The starting design was an 83-residue minibinder against methylmalonyl-CoA epimerase from Virgibacillus. Its structures and all effects on binding described here were computed, and none has been tested by experiment.

Target sequence: MQNLAHIAIAVKSIEKALPFYTDLLGIPLKYTEIIPSEAIKAAFLQLGEVSIELMEPINATSTIQRFIDKRGEGIHHIAFEVAKLEKQLTKLSEAGVRLVDKQPRPGASGSQVAFIHPSAANGVLLELCQHNHTTGN

Starting binder sequence: MRLLRRAIRTGSLSAAEFVRLFRAEGGDDEADFYEIFGEFFEANVPPPPPESEDEDDAFWIEAAQAEVRRSMYRDLWRAFQRQ

This is the structural model for those sequences.
């Protein structure tokens, strides 16, 4: 495990949630973005090298709305950067860890990603990301 | 976009190939990019199969799939804009 990449938090309203992070905690807002395909509005906050992403559902079609309906507001997932994703997944699988993804799959920026089922992480969905992957020799 | 959509239907188009073909066929509008990306994602980025009969698997597979879709779209649109 190399770095914490981002923490994504499901919220009912960015407008109501944001002042706590920006005004009281002093965490700078980088930008907001509407993501129509996911029916969400997102606010991206920067804490050092870690991004905190607040995600608000725009309507009932959003997976974030379904998440909130089932689990309430809170951490949706935590993403870590890893050096050797395949080796990490093999280790987890051999230890009997329940995986959403048994194999790496393509992610953003040419990265490889895989998700770990929340059962191994006290109810938190974990994402593992590998950037700058070189096919070993 | 005829060639791009044909390539999408093969089910084996890479994200890099998607961006290249969108540009090669004169694509320049984000609304069009977004729409055709959705078609690409559905056909070429399948979710993992569920491991168990547990409906809890489906919920977390959906959550993971949505995150991949969000991050990939954003990255590809930025890459297209940088040109």
């Amino acid at each position: 495990m190399q770095n914490l990449a981002h923490i994504a938090i499901a919220v009912k309203s960015i407008e109501k949630a944001l002042p706590f992070y920006t005004d009281l905690l002093g965490i700078p807002l980088k930008y907001t973005e509407i993501i129509p395909s996911e029916a969400i509005k997102a606010a991206f906050l920067q804490l050092g090298e870690v991004s905190i992403e607040l995600m608000e559902p725009i309507n009932a079609t959003s997976t974030i709305q379904r998440f909130i309906d089932k689990r309430g507001e809170g951490i949706h997932h935590i993403a870590f950067e890893v050096a050797k994703l395949e080796k990490q997944l093999t280790k987890l699988s051999e230890a009997g860890v329940r995986l959403v993804d048994k194999q790496p799959r393509p992610g953003a920026s040419g990265s490889q990603v895989a998700f770990i089922h929340p059962s191994a992480a006290n109810g938190v969905l974990l994402e593992l990301c590998q950037h700058n992957h070189t096919t070993g020799n | 976009m005829r060639l791009l959509r044909r390539a999408i239907r093969t089910g084996s188009l890479s994200a890099a190939e998607f961006v290249r073909l969108f540009r090669a066929e004169g694509g320049d509008d984000e609304a069009d990019f977004y729409e055709i990306f959705g078609e690409f994602f559905e056909a070429n980025v399948p979710p993992p199969p569920p491991e168990s009969e547990d409906e809890d698997d489906a919920f977390w597979i959906e959550a993971a799939q949505a995150e991949v879709r969000r991050s990939m779209y954003r990255d590809l649109w930025r890459a297209f804009q940088r040109q």

The binder lay against the target mainly through its fourth helix. Near the beginning of that helix, Phe59 and Trp60 rested on a target patch around Phe67 and Arg71. In the middle, Ala64, Glu67 and Val68 faced the target's strand residue Phe115, and farther along, Arg74 and Arg78 reached the target's Tyr31. The binder's third helix and the loop after it added a few contacts. Each variant was made from the best design so far, the incumbent, and compared with it.

In the W60N/R70Y variant, the predicted interaction with the target was greatly weakened. The binder's Trp60 had packed against target Phe67, Arg71, His117, Pro118 and Leu125, while Arg70, farther along the helix, had lain against target Ile35, Glu38 and Ile40. The variant could not be placed on the target reliably, so its contacts are unknown. Small, polar asparagine seems a poor substitute for an indole ring, but either swap could have been responsible.

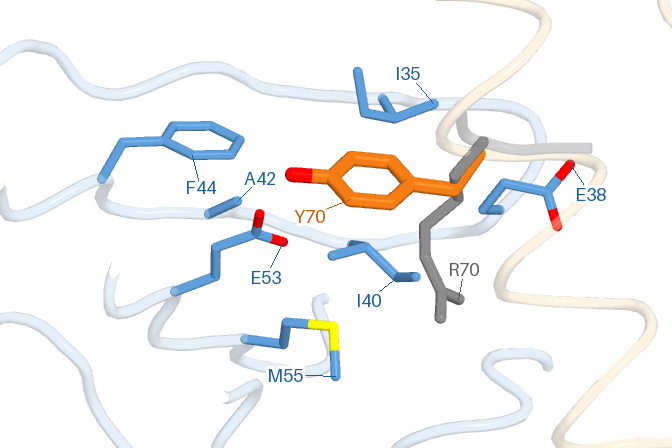
The R70Y swap near target Ile35, Glu38 and Ile40, with the old side chain in gray, the new one in orange and target residues in blue. Each close-up shows one of several predicted models, with close polar atoms joined by dashes; the text counts only contacts that most of the models share.

Introduced into the binder, A66R/R78Q gave a predicted affinity that was essentially conserved. Arg66 in the binder's fourth helix packed against target Thr63, as alanine had. Gln78 gave up the hydrogen bond to target Tyr31, while the binder's Arg74 gained packing against target Glu33. That hydrogen bond appeared dispensable here, and the starting design remained the incumbent.

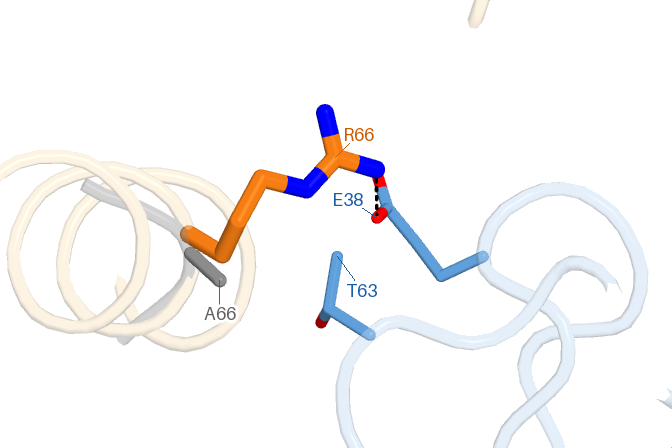
The A66R swap beside target Glu38 and Thr63.

Carrying Q65E, the binder formed a modelled interaction that roughly matched that of the incumbent. Its mid-helix Gln65 had hydrogen-bonded to target Arg105, but glutamate only grazed that residue. Placing a negative charge near an arginine did not produce a salt bridge, and the swap was not kept.

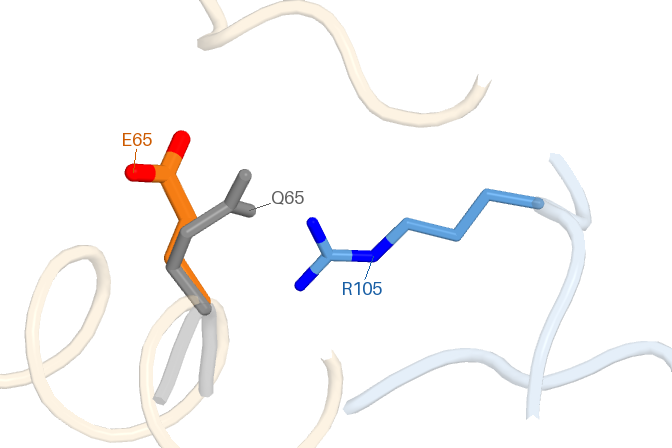
The Q65E swap beside target Arg105.

In the E67M/R69I variant, the computed interaction was weakened. The binder's Glu67 had sat close to the like charges of target Glu53 and Glu127. Methionine removed that repulsion and added packing against target Met55 and His76. However, Ile69 could not keep the arginine's salt bridge to target Glu38, and the binder's loop lost its hold on target Val100 and Lys102. These losses may have outweighed any benefit from methionine.

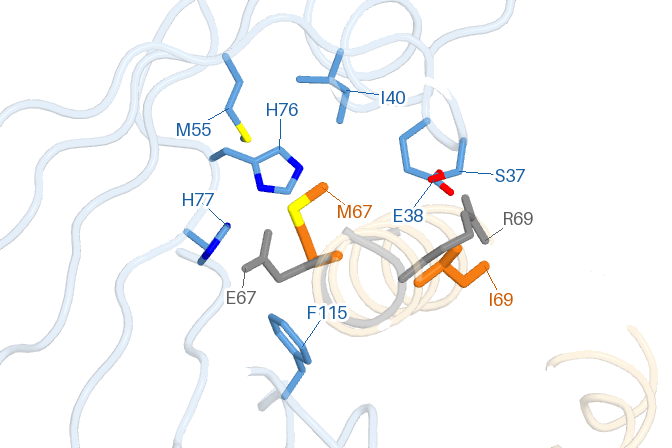
The E67M/R69I swaps with target Glu38, Met55, His76, His77 and Phe115.

Introducing V45S improved the predicted affinity. In the loop before the binder's fourth helix, Val45 had made no lasting contact, and serine itself only brushed target Arg105. The gains came elsewhere: the binder's Pro46 and Val68 now packed against that arginine, and its Tyr34 hydrogen-bonded to target Glu38, although the loop's contacts with target Val100 and Lys102 were lost. A smaller, polar residue plausibly let the loop settle differently. This variant became the incumbent.

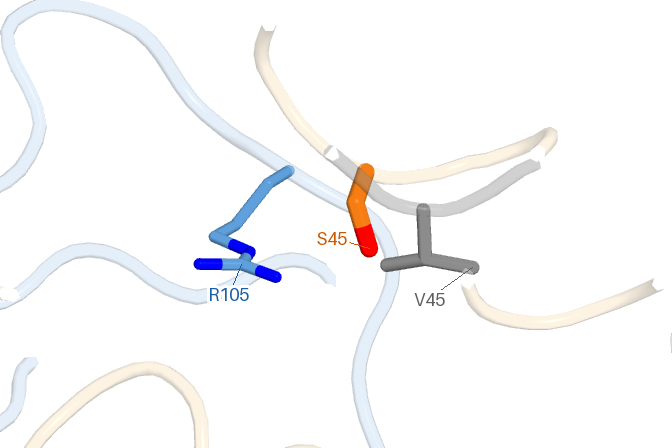
The V45S swap beside target Arg105.

With E62L/V68E, the binder formed a predicted interaction weaker than that of the incumbent. Its Glu62 had packed on target Thr63 and formed a salt bridge with target Arg66, and leucine did neither. Glu68 left target Phe115 and brought a negative charge close to target Glu127, while the binder's Gln65 lost its hydrogen bond to target Arg105. Both helix swaps offered a plausible cause.

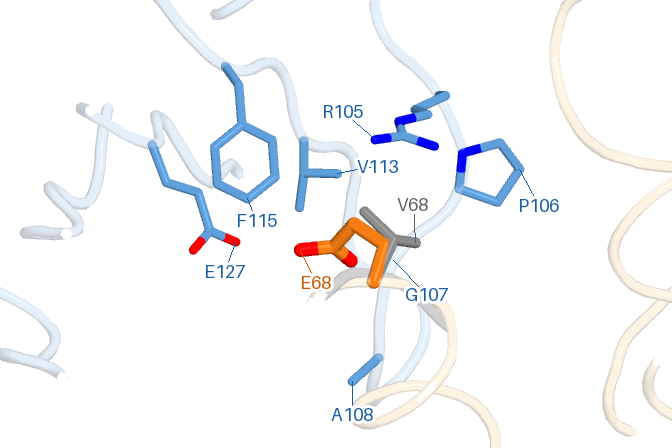
The V68E swap among target Arg105, Val113, Phe115 and Glu127.

In the D32T/P49E/V68I variant, the modelled interaction was strengthened. Binder positions 32, in the third helix, and 49, in the loop, made no persistent contact before or after. Ile68 kept valine's packing on target Arg105 and Phe115 and also reached target Val113. Meanwhile, the backbone of the binder's Ser45 and Pro46 hydrogen-bonded to target Arg105, and Ser45 bonded to the backbone of target Pro106. Fuller hydrophobic packing and a better seated loop may both have helped, though no swap could be credited alone. All three passed into the new incumbent.

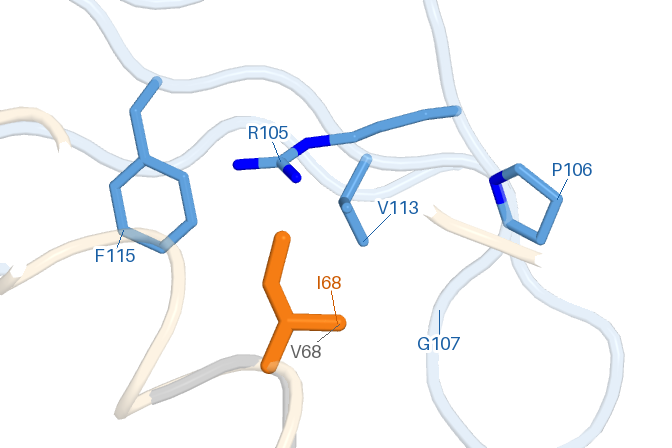
The V68I swap among target Arg105, Val113 and Phe115.

Introduced next, A63I left the expected affinity about the same. The binder's Ala63 had only skimmed target His76 and Leu125, whereas isoleucine packed on target Thr63. The binder's Asp54 gained a salt bridge to target Arg98, but Phe59 shifted from target Phe67 toward target Arg66, and the loop lost contact with target Val100 and Pro106. The extra bulk seemed to trade one set of contacts for another, and it was not retained.

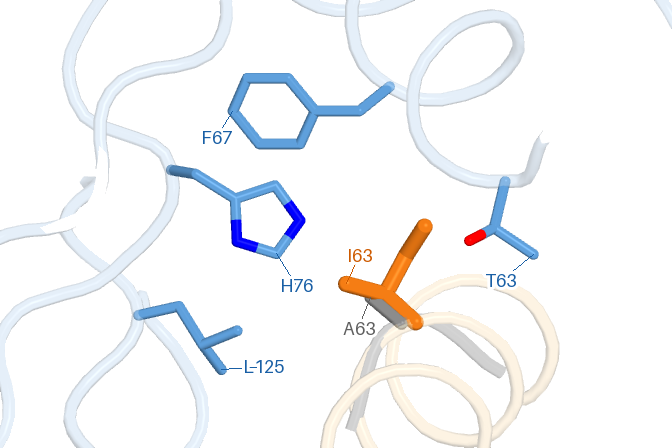
The A63I swap with target Thr63, Phe67, His76 and Leu125.

Carrying Y73R, the binder formed a computed interaction weaker than the incumbent's. Arginine kept the tyrosine's packing from the fourth helix onto target Ile35 and added a hydrogen bond to target Ser37. Yet the binder's Tyr34 lost its contacts with target Glu38, and Ser45 lost its bond to target Pro106. The aromatic ring may have helped position the surrounding binder, a role that a new hydrogen bond could not replace.

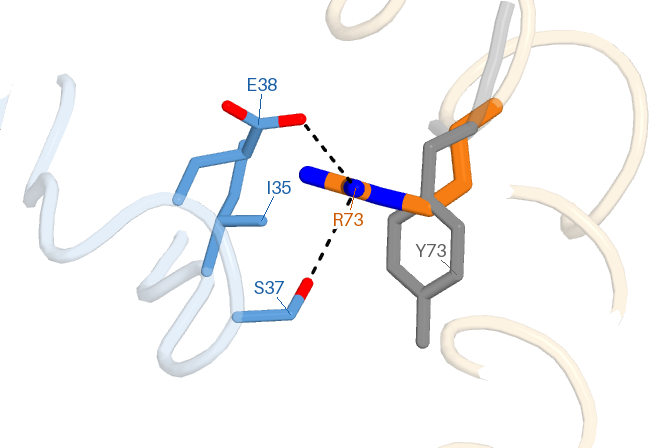
The Y73R swap near target Ile35, Ser37 and Glu38.

In the W60Q variant, the predicted interaction was severely weakened. The binder's Gln60 still touched target His117 and Pro118 but no longer reached target Phe67, Arg71 or Leu125. The binder's Asp56 also lost its salt bridge to target Arg98, and a new one between binder Arg70 and target Glu53 did not compensate. Because this swap came alone, it was good evidence that the tryptophan served as an anchor, probably by spanning the patch with its broad ring.

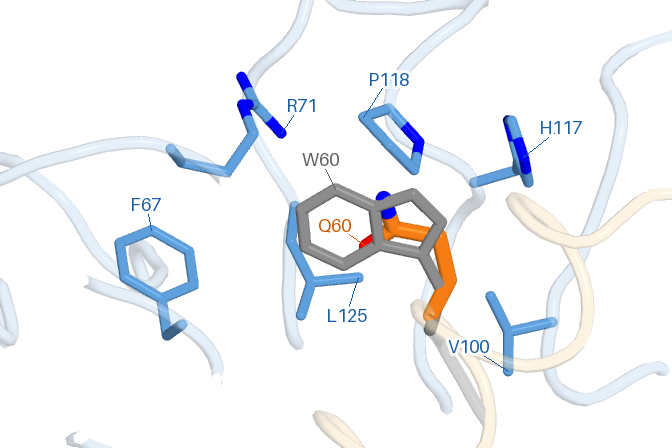
The W60Q swap among target Phe67, Arg71, His117, Pro118 and Leu125.

Introducing F22Y/S45V/A64V compromised the modelled affinity. Position 22, in the binder's second helix, stayed clear of the target. Val64 extended alanine's packing on target Phe115 to target Val100 and Leu125, but restoring Val45 removed that position's hydrogen bonds to target Arg105 and Pro106. The reversal was a likely contributor, given serine's earlier gain, so the worth of Val64 remained unresolved.

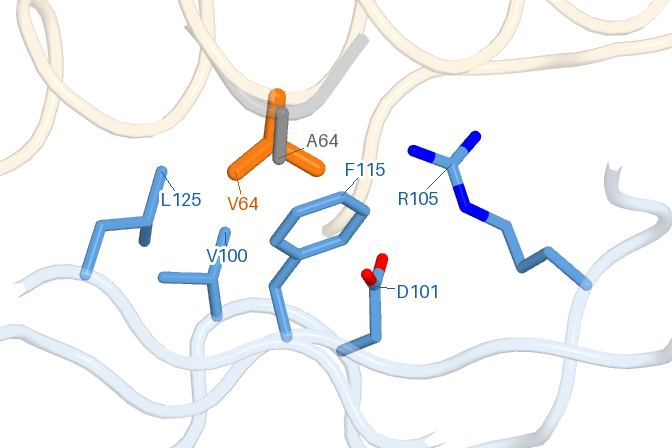
The A64V swap near target Val100, Phe115 and Leu125.

With E30D/E62R/I68M, the binder formed a predicted interaction weaker than that of the incumbent. Asp30, in its third helix, lost only a glancing contact with target Pro36, and Met68 touched the same target residues as isoleucine. Arg62 lost the contacts with target Thr63 and Arg66, putting a positive charge where a negative one had paired with that arginine. Both variants that replaced the binder's Glu62 fared worse, suggesting that its salt bridge mattered, although both also changed position 68.

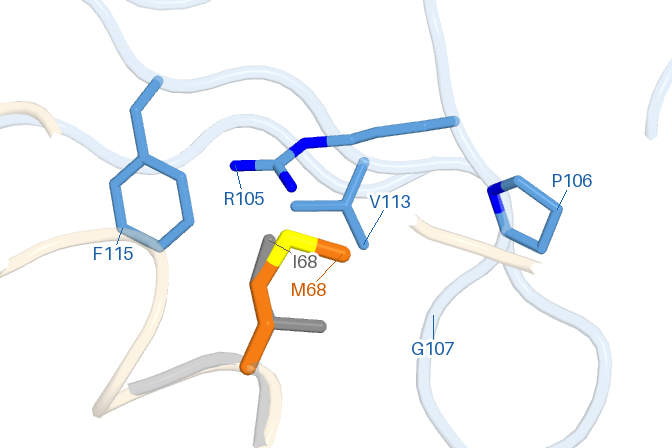
The I68M swap among target Arg105, Val113 and Phe115.

In the D57E/Q65T variant, the computed interaction was strengthened. Near the start of the binder's fourth helix, Glu57 gave up aspartate's salt bridge to target Arg98, while Thr65 kept the hydrogen bond to target Arg105. The contacts do not explain the gain. Glutamate generally suits a helix better than aspartate, and threonine has less flexibility to lose than glutamine, but these remain possibilities. The pair was carried forward as the incumbent.

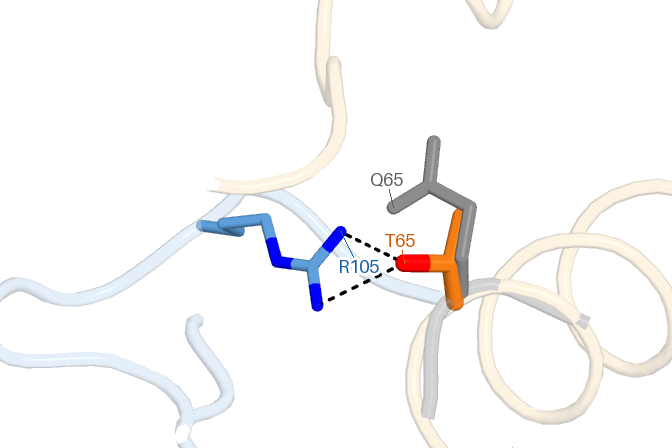
The Q65T swap beside target Arg105.

Introduced into this binder, F59E gave a predicted affinity that was heavily compromised. The binder's Phe59 had packed against target Phe67, Lys70 and Arg71, and with glutamate no dependable bound arrangement emerged. Lysine and arginine have long hydrocarbon stems, so this patch probably rewarded a nonpolar ring despite its positive charge.

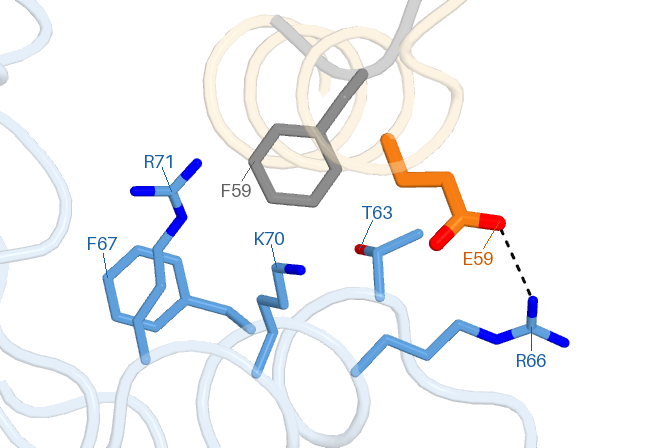
The F59E swap with target Phe67, Lys70 and Arg71.

Carrying E57D/F59E/E67T, the binder formed a modelled interaction far weaker than the incumbent's. Its Asp57 regained the salt bridge to target Arg98 and bonded to target His117. Thr67 escaped the repulsion from target Glu53 and Glu127 but lost a hydrogen bond to target His77. Glu59 formed a salt bridge with target Lys70, yet lacked the ring's packing on target Phe67 and Arg71. Since F59E alone had been so costly, it probably dominated here too.

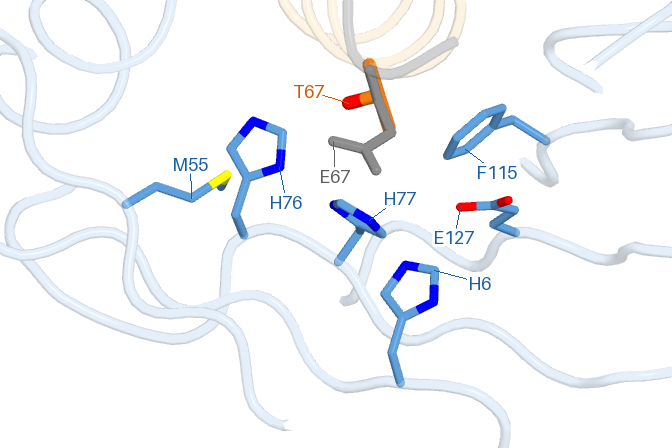
The E67T swap near target His76, His77, Phe115 and Glu127.

In the P46Y/T65R/R78Y variant, the predicted interaction was weakened. The binder's Tyr46 packed against target Asp101 and Arg105 and bonded to the aspartate, but the loop's earlier hydrogen bonds to target Arg105 and Pro106 disappeared. The binder's Arg65 made no lasting contact, perhaps repelled by target Arg105. Tyr78 exchanged a salt bridge to target Glu33 for a hydrogen bond and lost target Tyr31. Any of these changes could have contributed.

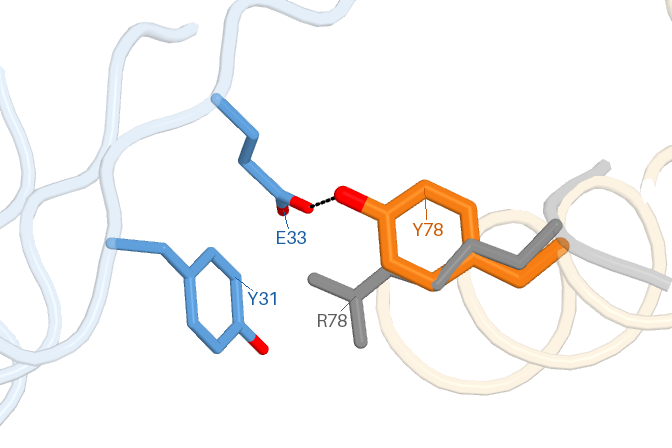
The R78Y swap beside target Tyr31 and Glu33.

Introducing P46D/W60H/M72F sharply compromised the expected affinity. With Asp46, the binder's loop again lost its hydrogen bonds to target Arg105 and Pro106. Phe72, in the fourth helix, added target Pro106 to methionine's contacts with target Gly107 and Ala108. His60, like glutamine before it, reached only target His117 and Pro118, suggesting that a small, polar ring could not stand in for tryptophan.

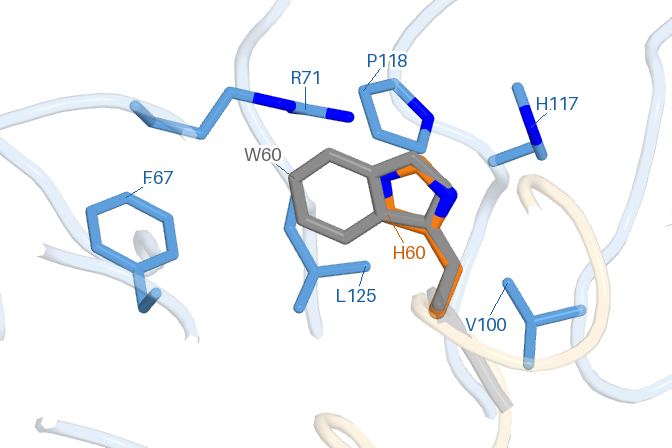
The W60H swap among target Phe67, Arg71, His117, Pro118 and Leu125.

The best design overall therefore carried D32T/V45S/P49E/D57E/Q65T/V68I. It was predicted to bind far better than the starting design, with a confidently modelled interface.

Final binder sequence: MRLLRRAIRTGSLSAAEFVRLFRAEGGDDEATFYEIFGEFFEANSPPPEPESEDEDEAFWIEAATAEIRRSMYRDLWRAFQRQ

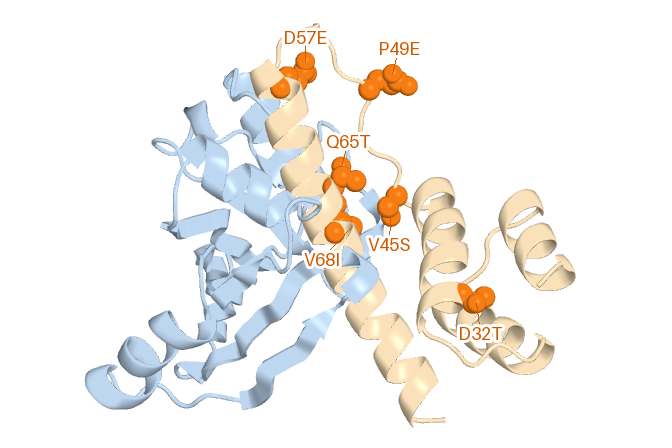
The whole final complex, with the target in pale blue, the binder in pale orange and the side chains that differ from the start as orange spheres.

Against this target, the predictions most clearly favor large aromatic side chains at binder positions 59 and 60, with phenylalanine and tryptophan covering the patch around target Phe67 and Arg71. They also favor serine over valine at 45 and tyrosine over arginine at 73. With less certainty, because these swaps came in groups, they favor isoleucine at 68 against target Val113 and Phe115, proline at 46 beside target Arg105, and glutamate at 57 together with threonine at 65. The same caution applies to keeping Glu62 and Arg69 paired with target Arg66 and Glu38, respectively. Binder positions 63, 66 and 78 tolerated some change without predicted gain. The swaps to avoid are those that shrink or charge the aromatic anchors, break those two salt bridges or unseat the loop, since new contacts elsewhere did not make up for such losses in the models.